The binder covers a mostly helical surface of heme oxygenase from Allosphingosinicella, where hydrophobic and glycine-rich patches are bordered by charged side chains. All structures and changes in binding described here come from computation, not experiment.

Target sequence: MSTRAALRARTAEEHERVDALFGRFDLASEDGYRGFLAAQAGAFLPIEEALDAAGIGDLVPDWHERRRGDALRADLSRLGVAIPDGAHPVFAGEADVLGALYVLEGSRLGGSLLKKSIQADFPRAFLDAPQPPGAWRKLLALIDVTLNRPDQTDRAVEAACMVFGAFESSGARVLELGRA

The starting design, a 66-residue minibinder: SDDEDLKFYFGFMLSVFKRFKTTKQIVEILEEGIAEFEATGSADDEQIAALKRLLEKLRRRLRREQ

Structure prediction before any mutation:
């Protein structure tokens, strides 16, 4: 089984939980959209920063074209939303880095369709951020070429599960605060 | 599988849309999205194929609903 197939198969439950949780935000409302972006920020920003700190640009040549953190910060600023606290992981090698990037990039296309769910005047730099041509296919190819031993596959899956867990924790926190 | 592809690429989007949109609204969003992605080259062939499978599934559901 290729590492890309293992990532898809062995993270499916974590992915489904995150999808279901984030699906609770009403993106058509300003409060729901604020919550959605805050929940994204609580995981996305510290993970992107940790990828930068791990030297991901040396491994992923188009990394600068994939970054969305500044777009997300701009949207939050325009909405008057404070950037939530989030855990900053430490990525120790290629498997960690690529497993984490897999999660950040995996739902990007579906996310870009969500633009139809928000009001036209909402800031949408995060959802509008362009994906470089062939970016997903290039990432999957890089994963399979780079991570070809079982221990590397296991490490990538562990990192991906941790990243999905970070999104789940952030989303749950934001939804709980909105209920108070 | 085809269902796994749909979950992989669009599970989050579907979770949001199912709570707040009709089948007709989702079909319209997908039609516009596919056209945009094809015109801009912002989606890979596999991703486009998965979107088109989803669109056909929803179009069949919409016809049954009328």
């Amino acid at each position: 089984m290729s590492t890309r197939a293992a990532l898809r198969a062995r993270t499916a439950e974590e992915h489904e939980r995150v999808d279901a949780l984030f699906g609770r935000f009403d993106l058509a409302s300003e409060d729901g959209y604020r919550g959605f972006l805050a929940a994204q920020a609580g995981a996305f920003l510290p993970i992107e920063e940790a990828l930068d700190a791990a030297g991901i640009g040396d491994l992923v040549p188009d990394w600068h074209e994939r970054r969305r953190g500044d777009a997300l910060r701009a949207d939050l600023s325009r909405l008057g939303v404070a950037i939530p606290d989030g855990a900053h992981p430490v990525f120790a090698g290629e498997a960690d880095v690529l497993g984490a990037l897999y999660v950040l990039e995996g739902s990007r296309l579906g996310g870009s369709l969500l633009k139809k769910s928000i009001q036209a005047d909402f800031p949408r730099a995060f959802l509008d951020a362009p994906q470089p041509p062939g970016a997903w296919r290039k990432l999957l190819a890089l994963i399979d070429v780079t991570l070809n031993r079982p221990d590397q596959t296991d490490r990538a899956v562990e990192a991906a599960c941790m990243v999905f867990g970070a999104f789940e924790s952030s989303g749950a926190r934001v939804l709980e605060l909105g209920r108070a | 599988s085809d269902d796994e592809d749909l979950k992989f690429y669009f599970g989050f989007m579907l979770s949001v849309f199912k709570r707040f949109k009709t089948t007709k609204q989702i079909v319209e969003i997908l039609e516009e999205g596919i056209a945009e992605f094809e015109a801009t080259g912002s989606a890979d062939d596999e991703q486009i194929a998965a979107l088109k499978r989803l669109l056909e599934k929803l179009r069949r559901r919409l016809r049954r609903e009328q």

Each step edits the parent sequence, meaning the best design so far, and is compared with it. Edited positions are the binder's; residues named by letter and number are the target's unless assigned to the binder.

What happens with F to Q at position 8 and S to Y at position 42? The helix 1 phenylalanine rests against R8, Y102 and W136, while the loop serine grazes L109 and Q131. Computed binding goes up sharply, and this becomes the parent sequence. The glutamine stays against R8 and hydrogen-bonds to Y102, and the tyrosine lies on P130 and Q131. Its ring may cover surface that serine hardly reaches, though either edit could be responsible.

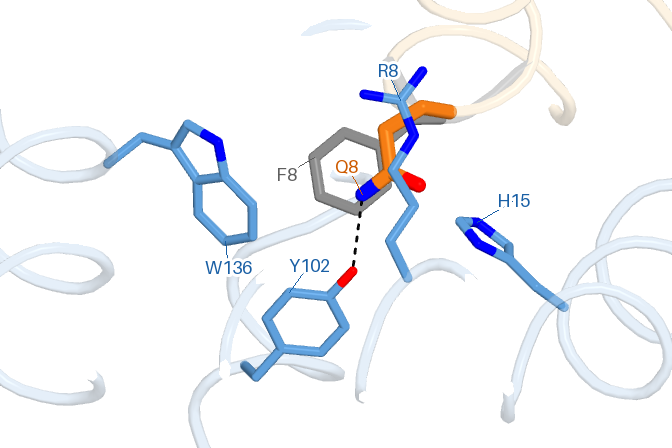
F to Q at position 8 near target R8, Y102 and W136, with the old side chain gray, the new one orange and target residues blue. Each close-up shows one of several predicted models, with close polar atoms joined by dashes; the discussion ignores those that don't recur across predictions.

How does the design fare with F to L at position 10, F to A at position 20 and Y to N at position 42? These rings contact L109, G110 and L113; R24, F25 and D26; and P130 and Q131, respectively. The step is predicted to be strongly deleterious. No reliable binding arrangement emerges, perhaps because three aromatic contacts shrink at once.

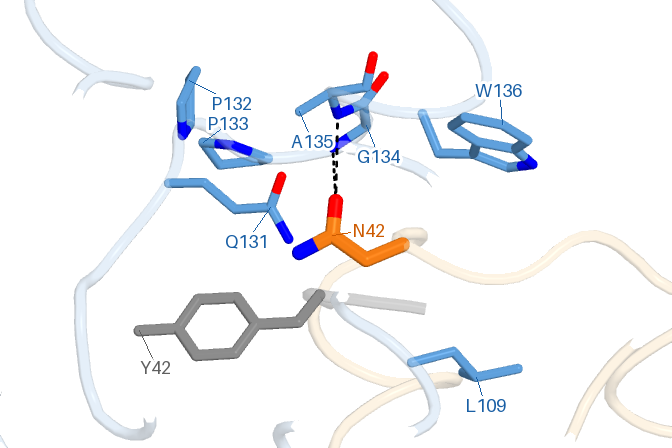
Y to N at position 42, with target L109, Q131 and W136.

What follows from Q to R at position 8 and L to A at position 51? The glutamine touches R8 and hydrogen-bonds to Y102, and the helix 4 leucine meets L113. Computed binding falls steeply. The binder's placement becomes uncertain; arginine may repel R8, and alanine offers L113 less hydrophobic surface.

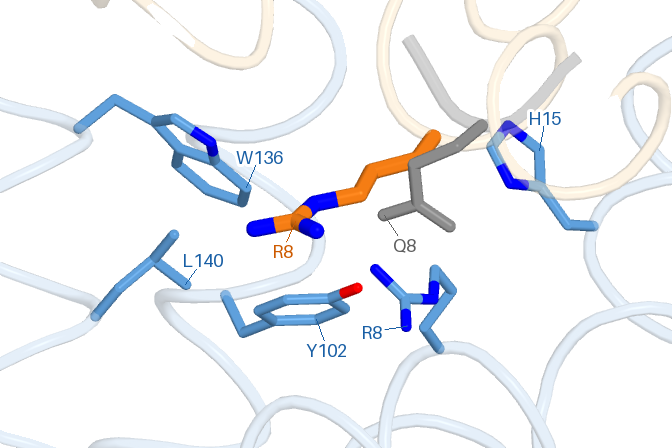
Q to R at position 8, with target R8, Y102 and W136.

What about F to Q at position 17, A to L at position 43 and L to K at position 51? The helix 2 phenylalanine rests on L114, the loop alanine brushes L109, and the leucine contacts L113. The predicted effect is highly deleterious. No trustworthy complex results, plausibly because two polar side chains now stand where the target's leucines had hydrophobic partners.

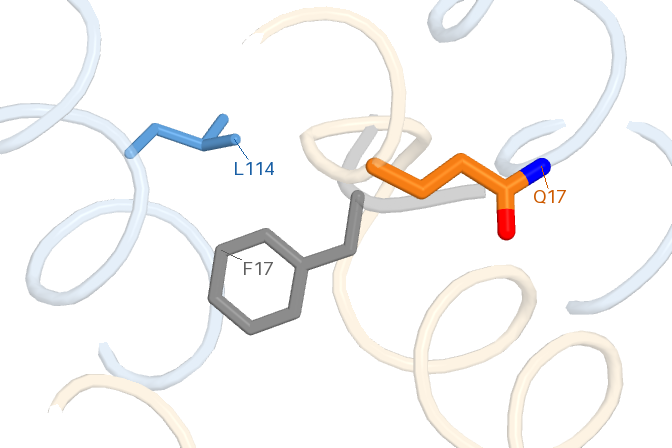
F to Q at position 17, with target L114.

How do R to Y at position 19 and F to M at position 20 affect helix 2? The arginine lies against R24, and the phenylalanine against R24, F25 and D26. Computed binding goes down a long way. The tyrosine reaches G23 and R24, but methionine finds no lasting partner. The binder shifts and its D5 loses a salt bridge to R8, suggesting that changes here spread across the interface.

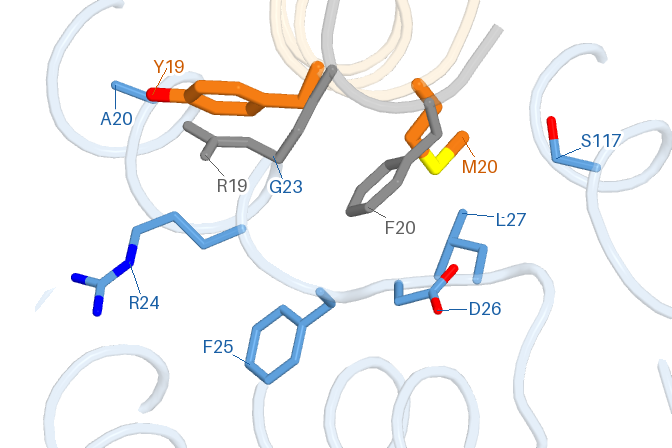
R to Y at position 19 and F to M at position 20, with target G23, R24, F25 and D26.

What comes of Y to H at position 9 and G to P at position 11? The tyrosine contacts W136, and the loop glycine only skims D19. The pair is predicted to be very deleterious. Histidine merely grazes R8, proline meets H15, and the repositioned binder loses polar links to R8 and Y102. Proline may constrain a turn that needs glycine's freedom.

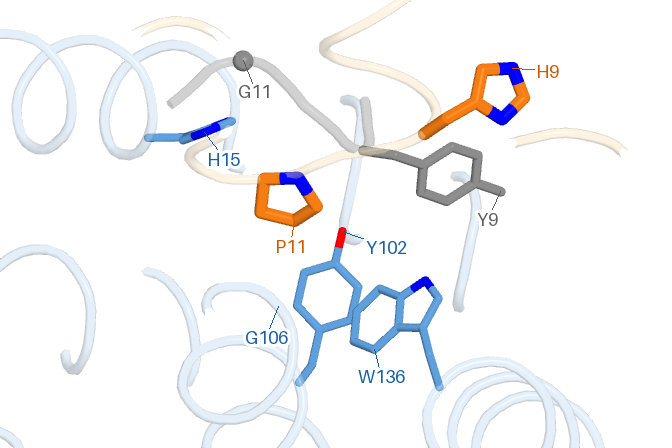
G to P at position 11 and Y to H at position 9 near target H15 and W136, with the old binder overlaid on the new pose.

What is the effect of F to M at position 10 with F to W at position 20? The first ring covers L109, G110 and L113, and the second R24, F25 and D26. Computed binding drops markedly. Methionine keeps G110 and L113 but loses L109, while tryptophan hydrogen-bonds to the backbone of G23 and F25. With both gains and losses, the contacts do not explain so large a drop.

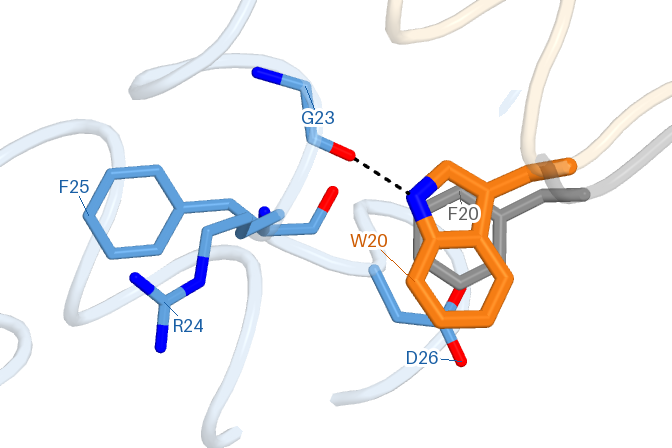
F to W at position 20, with target G23, R24, F25 and D26.

How does the loop after helix 3 respond to Y to W at position 42 and A to L at position 43? The tyrosine sits on P130 and Q131, and the alanine just reaches L109. The step is predicted to be severely deleterious. The binder has no dependable position, possibly because two larger neighbors crowd the loop.

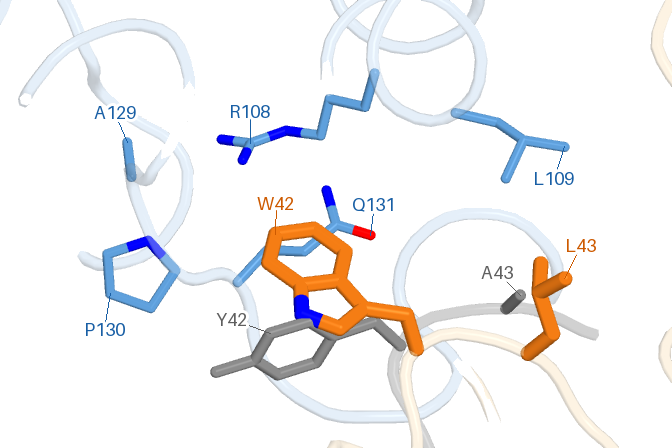
Y to W at position 42 and A to L at position 43, with target L109, P130 and Q131.

What do F to Y at position 12 and R to Y at position 19 do? The loop phenylalanine nestles among F22, G23, F36, G111 and L114, and the arginine touches R24. Computed binding goes far down. No convincing arrangement is found. Burying a hydroxyl in a largely nonpolar pocket could be costly, but tyrosine at position 19 also appears in an earlier unfavorable step.

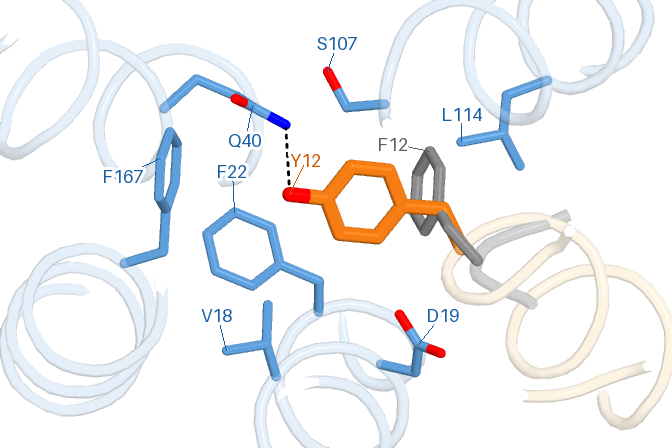
F to Y at position 12, with target F22, L114 and F167.

What results from E to D at position 4, K to R at position 7 and F to G at position 37? The glutamate has a backbone hydrogen bond with R8, the lysine pairs with E16, and the helix 3 phenylalanine covers L109 and L113. The prediction is strongly deleterious. Aspartate hardly reaches R8, arginine keeps the salt bridge, and glycine makes no consistent contact. Losing the ring is the likeliest cause, especially as glycine also destabilizes helices.

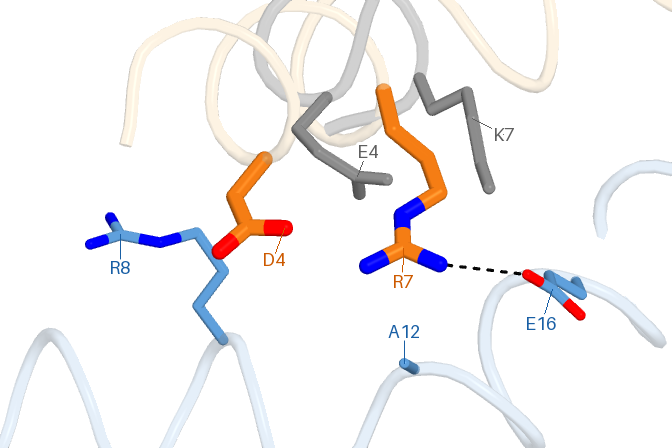
K to R at position 7 and E to D at position 4, with target R8 and E16.

Where do Q to N at position 8 and M to L at position 13 lead? The glutamine touches R8 and bonds to Y102, and the helix 2 methionine spans G110, L113 and L114. Computed binding goes down. Asparagine retains only R8 and leucine only L114, suggesting that both lack the reach of the residues they replace.

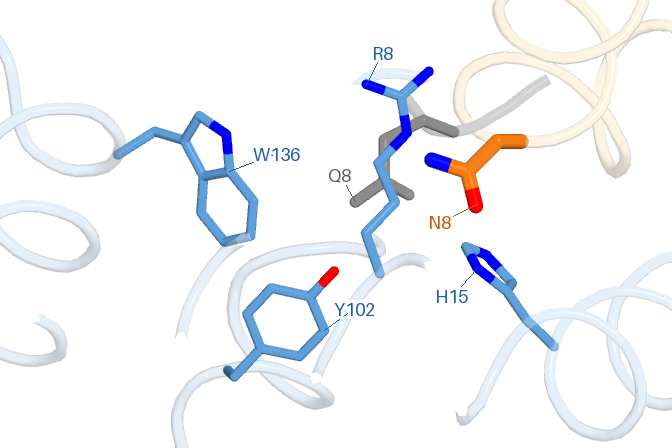
Q to N at position 8, with target R8 and Y102.

What happens after D to G at position 5 and E to L at position 32? These acids form salt bridges with R8 and K116, respectively. The step is predicted to be highly deleterious. The complex cannot be modelled reliably, perhaps because both charge pairs help orient the binder.

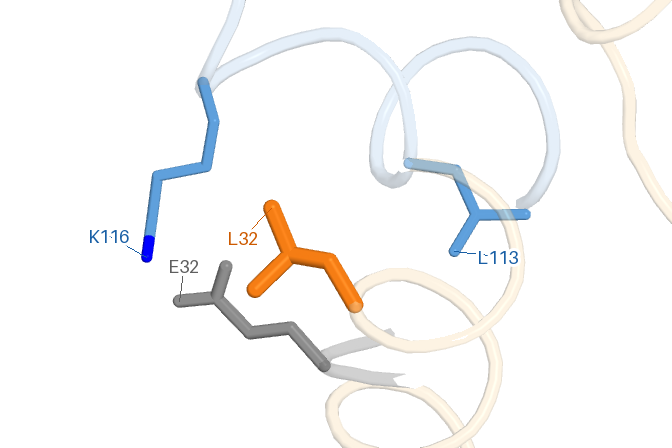
E to L at position 32 near target L113 and K116, with the variant overlaid on the earlier design's pose.

How about E to D at position 4, F to P at position 20 and D to A at position 44? The glutamate has its backbone bond with R8, the phenylalanine lies along R24, F25 and D26, and the loop aspartate engages both the charge and backbone of R137. Computed binding falls substantially. No clear placement emerges; proline may distort helix 2, and alanine cannot pair with R137.

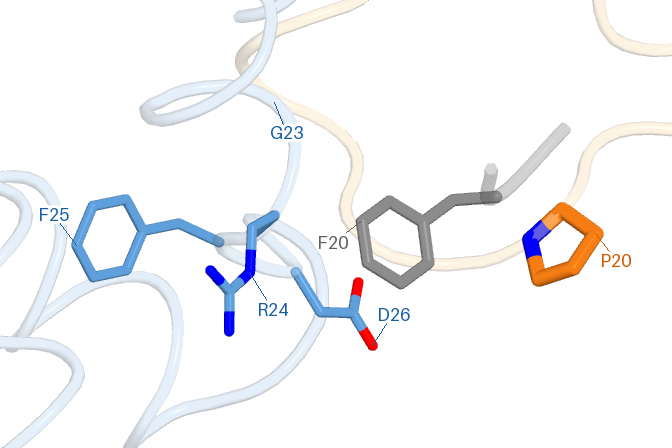
F to P at position 20 near target R24, F25 and D26, with the variant overlaid on the earlier design's pose.

What follows Q to F at position 8, F to N at position 20 and K to N at position 21? The glutamine contacts R8 and Y102, the phenylalanine R24, F25 and D26, and the loop lysine hydrogen-bonds to S117. The step is predicted to be beneficial, and all three edits enter the parent sequence. The restored ring again meets R8, Y102 and W136. Asparagine at position 20 bonds to the backbone of F25 and L27, and its neighbor keeps the S117 bond. A compact amide may suit this exposed backbone, though no edit can be credited alone. The ring's return also hints that the first gain owes more to tyrosine at position 42.

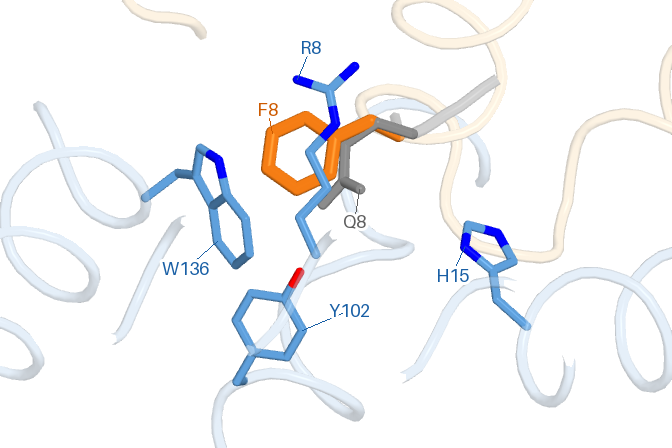
Q to F at position 8, with target R8, Y102 and W136.

How does the new parent sequence take R to K at position 19, E to K at position 36 and Y to S at position 42? The arginine grazes G23 and R24, the glutamate pairs with K116, and the tyrosine contacts S112 and Q131, with a backbone hydrogen bond to the latter. Computed binding goes down. Lysine at position 19 meets G23, lysine at position 36 approaches the like-charged K115, and serine scarcely reaches Q131. Repulsion and lost packing probably both contribute.

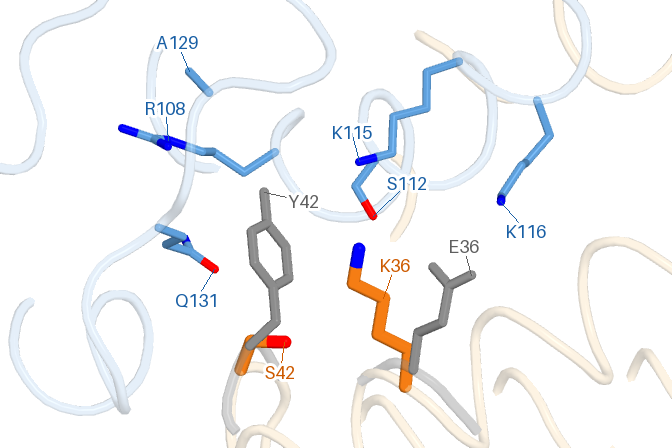
Y to S at position 42 and E to K at position 36, with target S112, K115, K116 and Q131.

What comes of F to H at position 12, F to L at position 17 and I to A at position 29? The first ring now sits among V18, D19, F22, Q40, F164 and F167. The second contacts L113 and L114, and the helix 3 isoleucine L113 and K116. The predicted effect is very deleterious. Histidine hydrogen-bonds to Q40 but loses F164, leucine keeps both partners, and alanine makes only glancing contact. The added bond apparently cannot offset reduced hydrophobic burial.

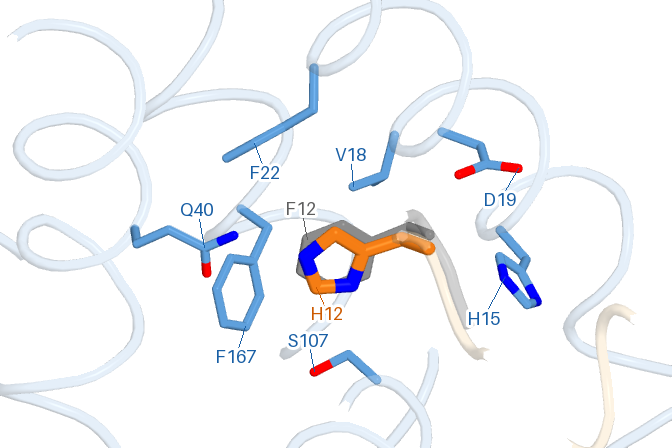
F to H at position 12, with target V18, F22, Q40 and F167.

What do L to H at position 14 and I to D at position 29 bring? The helix 2 leucine has a backbone hydrogen bond with D19, and the isoleucine rests on L113 and K116. Computed binding drops sharply. Both replacements only brush those partners, the binder shifts, and its F12 leaves D19, F22 and Q40. Aspartate forms no salt bridge with K116, suggesting that position 29 needs hydrophobic bulk more than charge.

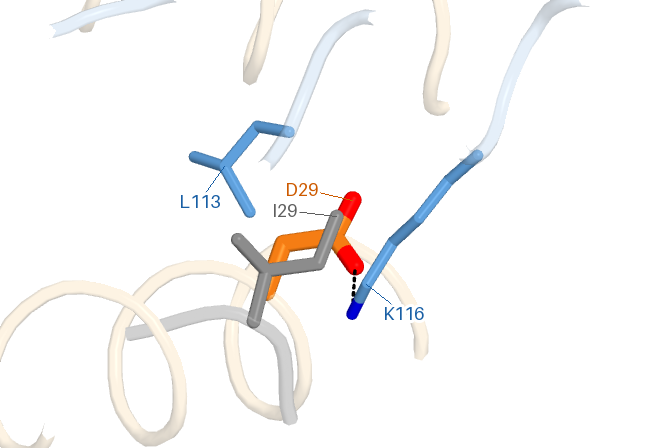
I to D at position 29 near target L113 and K116, with the old binder overlaid on the new pose.

The best design overall comes from the fourteenth step: SDDEDLKFYFGFMLSVFKRNNTTKQIVEILEEGIAEFEATGYADDEQIAALKRLLEKLRRRLRREQ

It differs from the start by F to N at position 20, K to N at position 21 and S to Y at position 42. Its interface is modelled with confidence, and its predicted binding is far better than the starting design's.

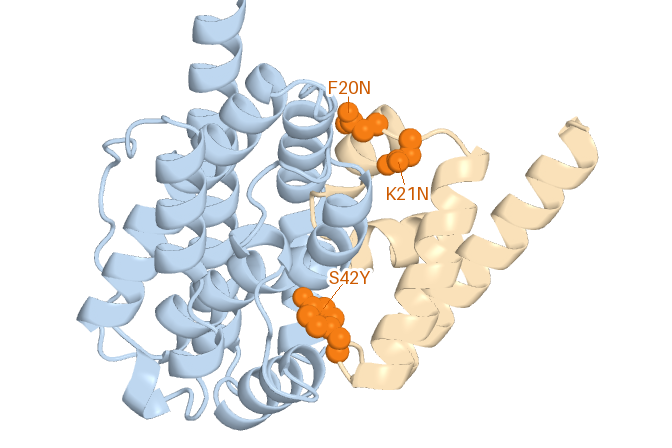
The final complex, with the target pale blue, the binder pale orange and side chains that differ from the start as orange spheres.

Since every step combines edits, the preferences of single positions remain inferences. The predictions favor a hydrophobic center: phenylalanine at position 12 in the pocket by F22, F164 and F167, methionine at 13 over G110, and phenylalanines at 10, 17 and 37, isoleucine at 29 and leucine at 51 against the target's L109, L113 and L114. Glycine at 11 lets the backbone bond to H15 and G106, and phenylalanine at 8 fits against Y102 and W136, although glutamine is tolerated there.

At the edges, they favor tyrosine at 42 beside Q131, asparagines at 20 and 21 for the F25 and L27 backbone and S117, and complementary charges: acids at 5, 32, 36 and 44 facing R8, K116 and R137, and a base at 7 facing E16. They disfavor smaller or polar residues in the hydrophobic center, proline at 11 or 20, extra bulk at 42 and 43, and positive charge beside the target's R8 or K115.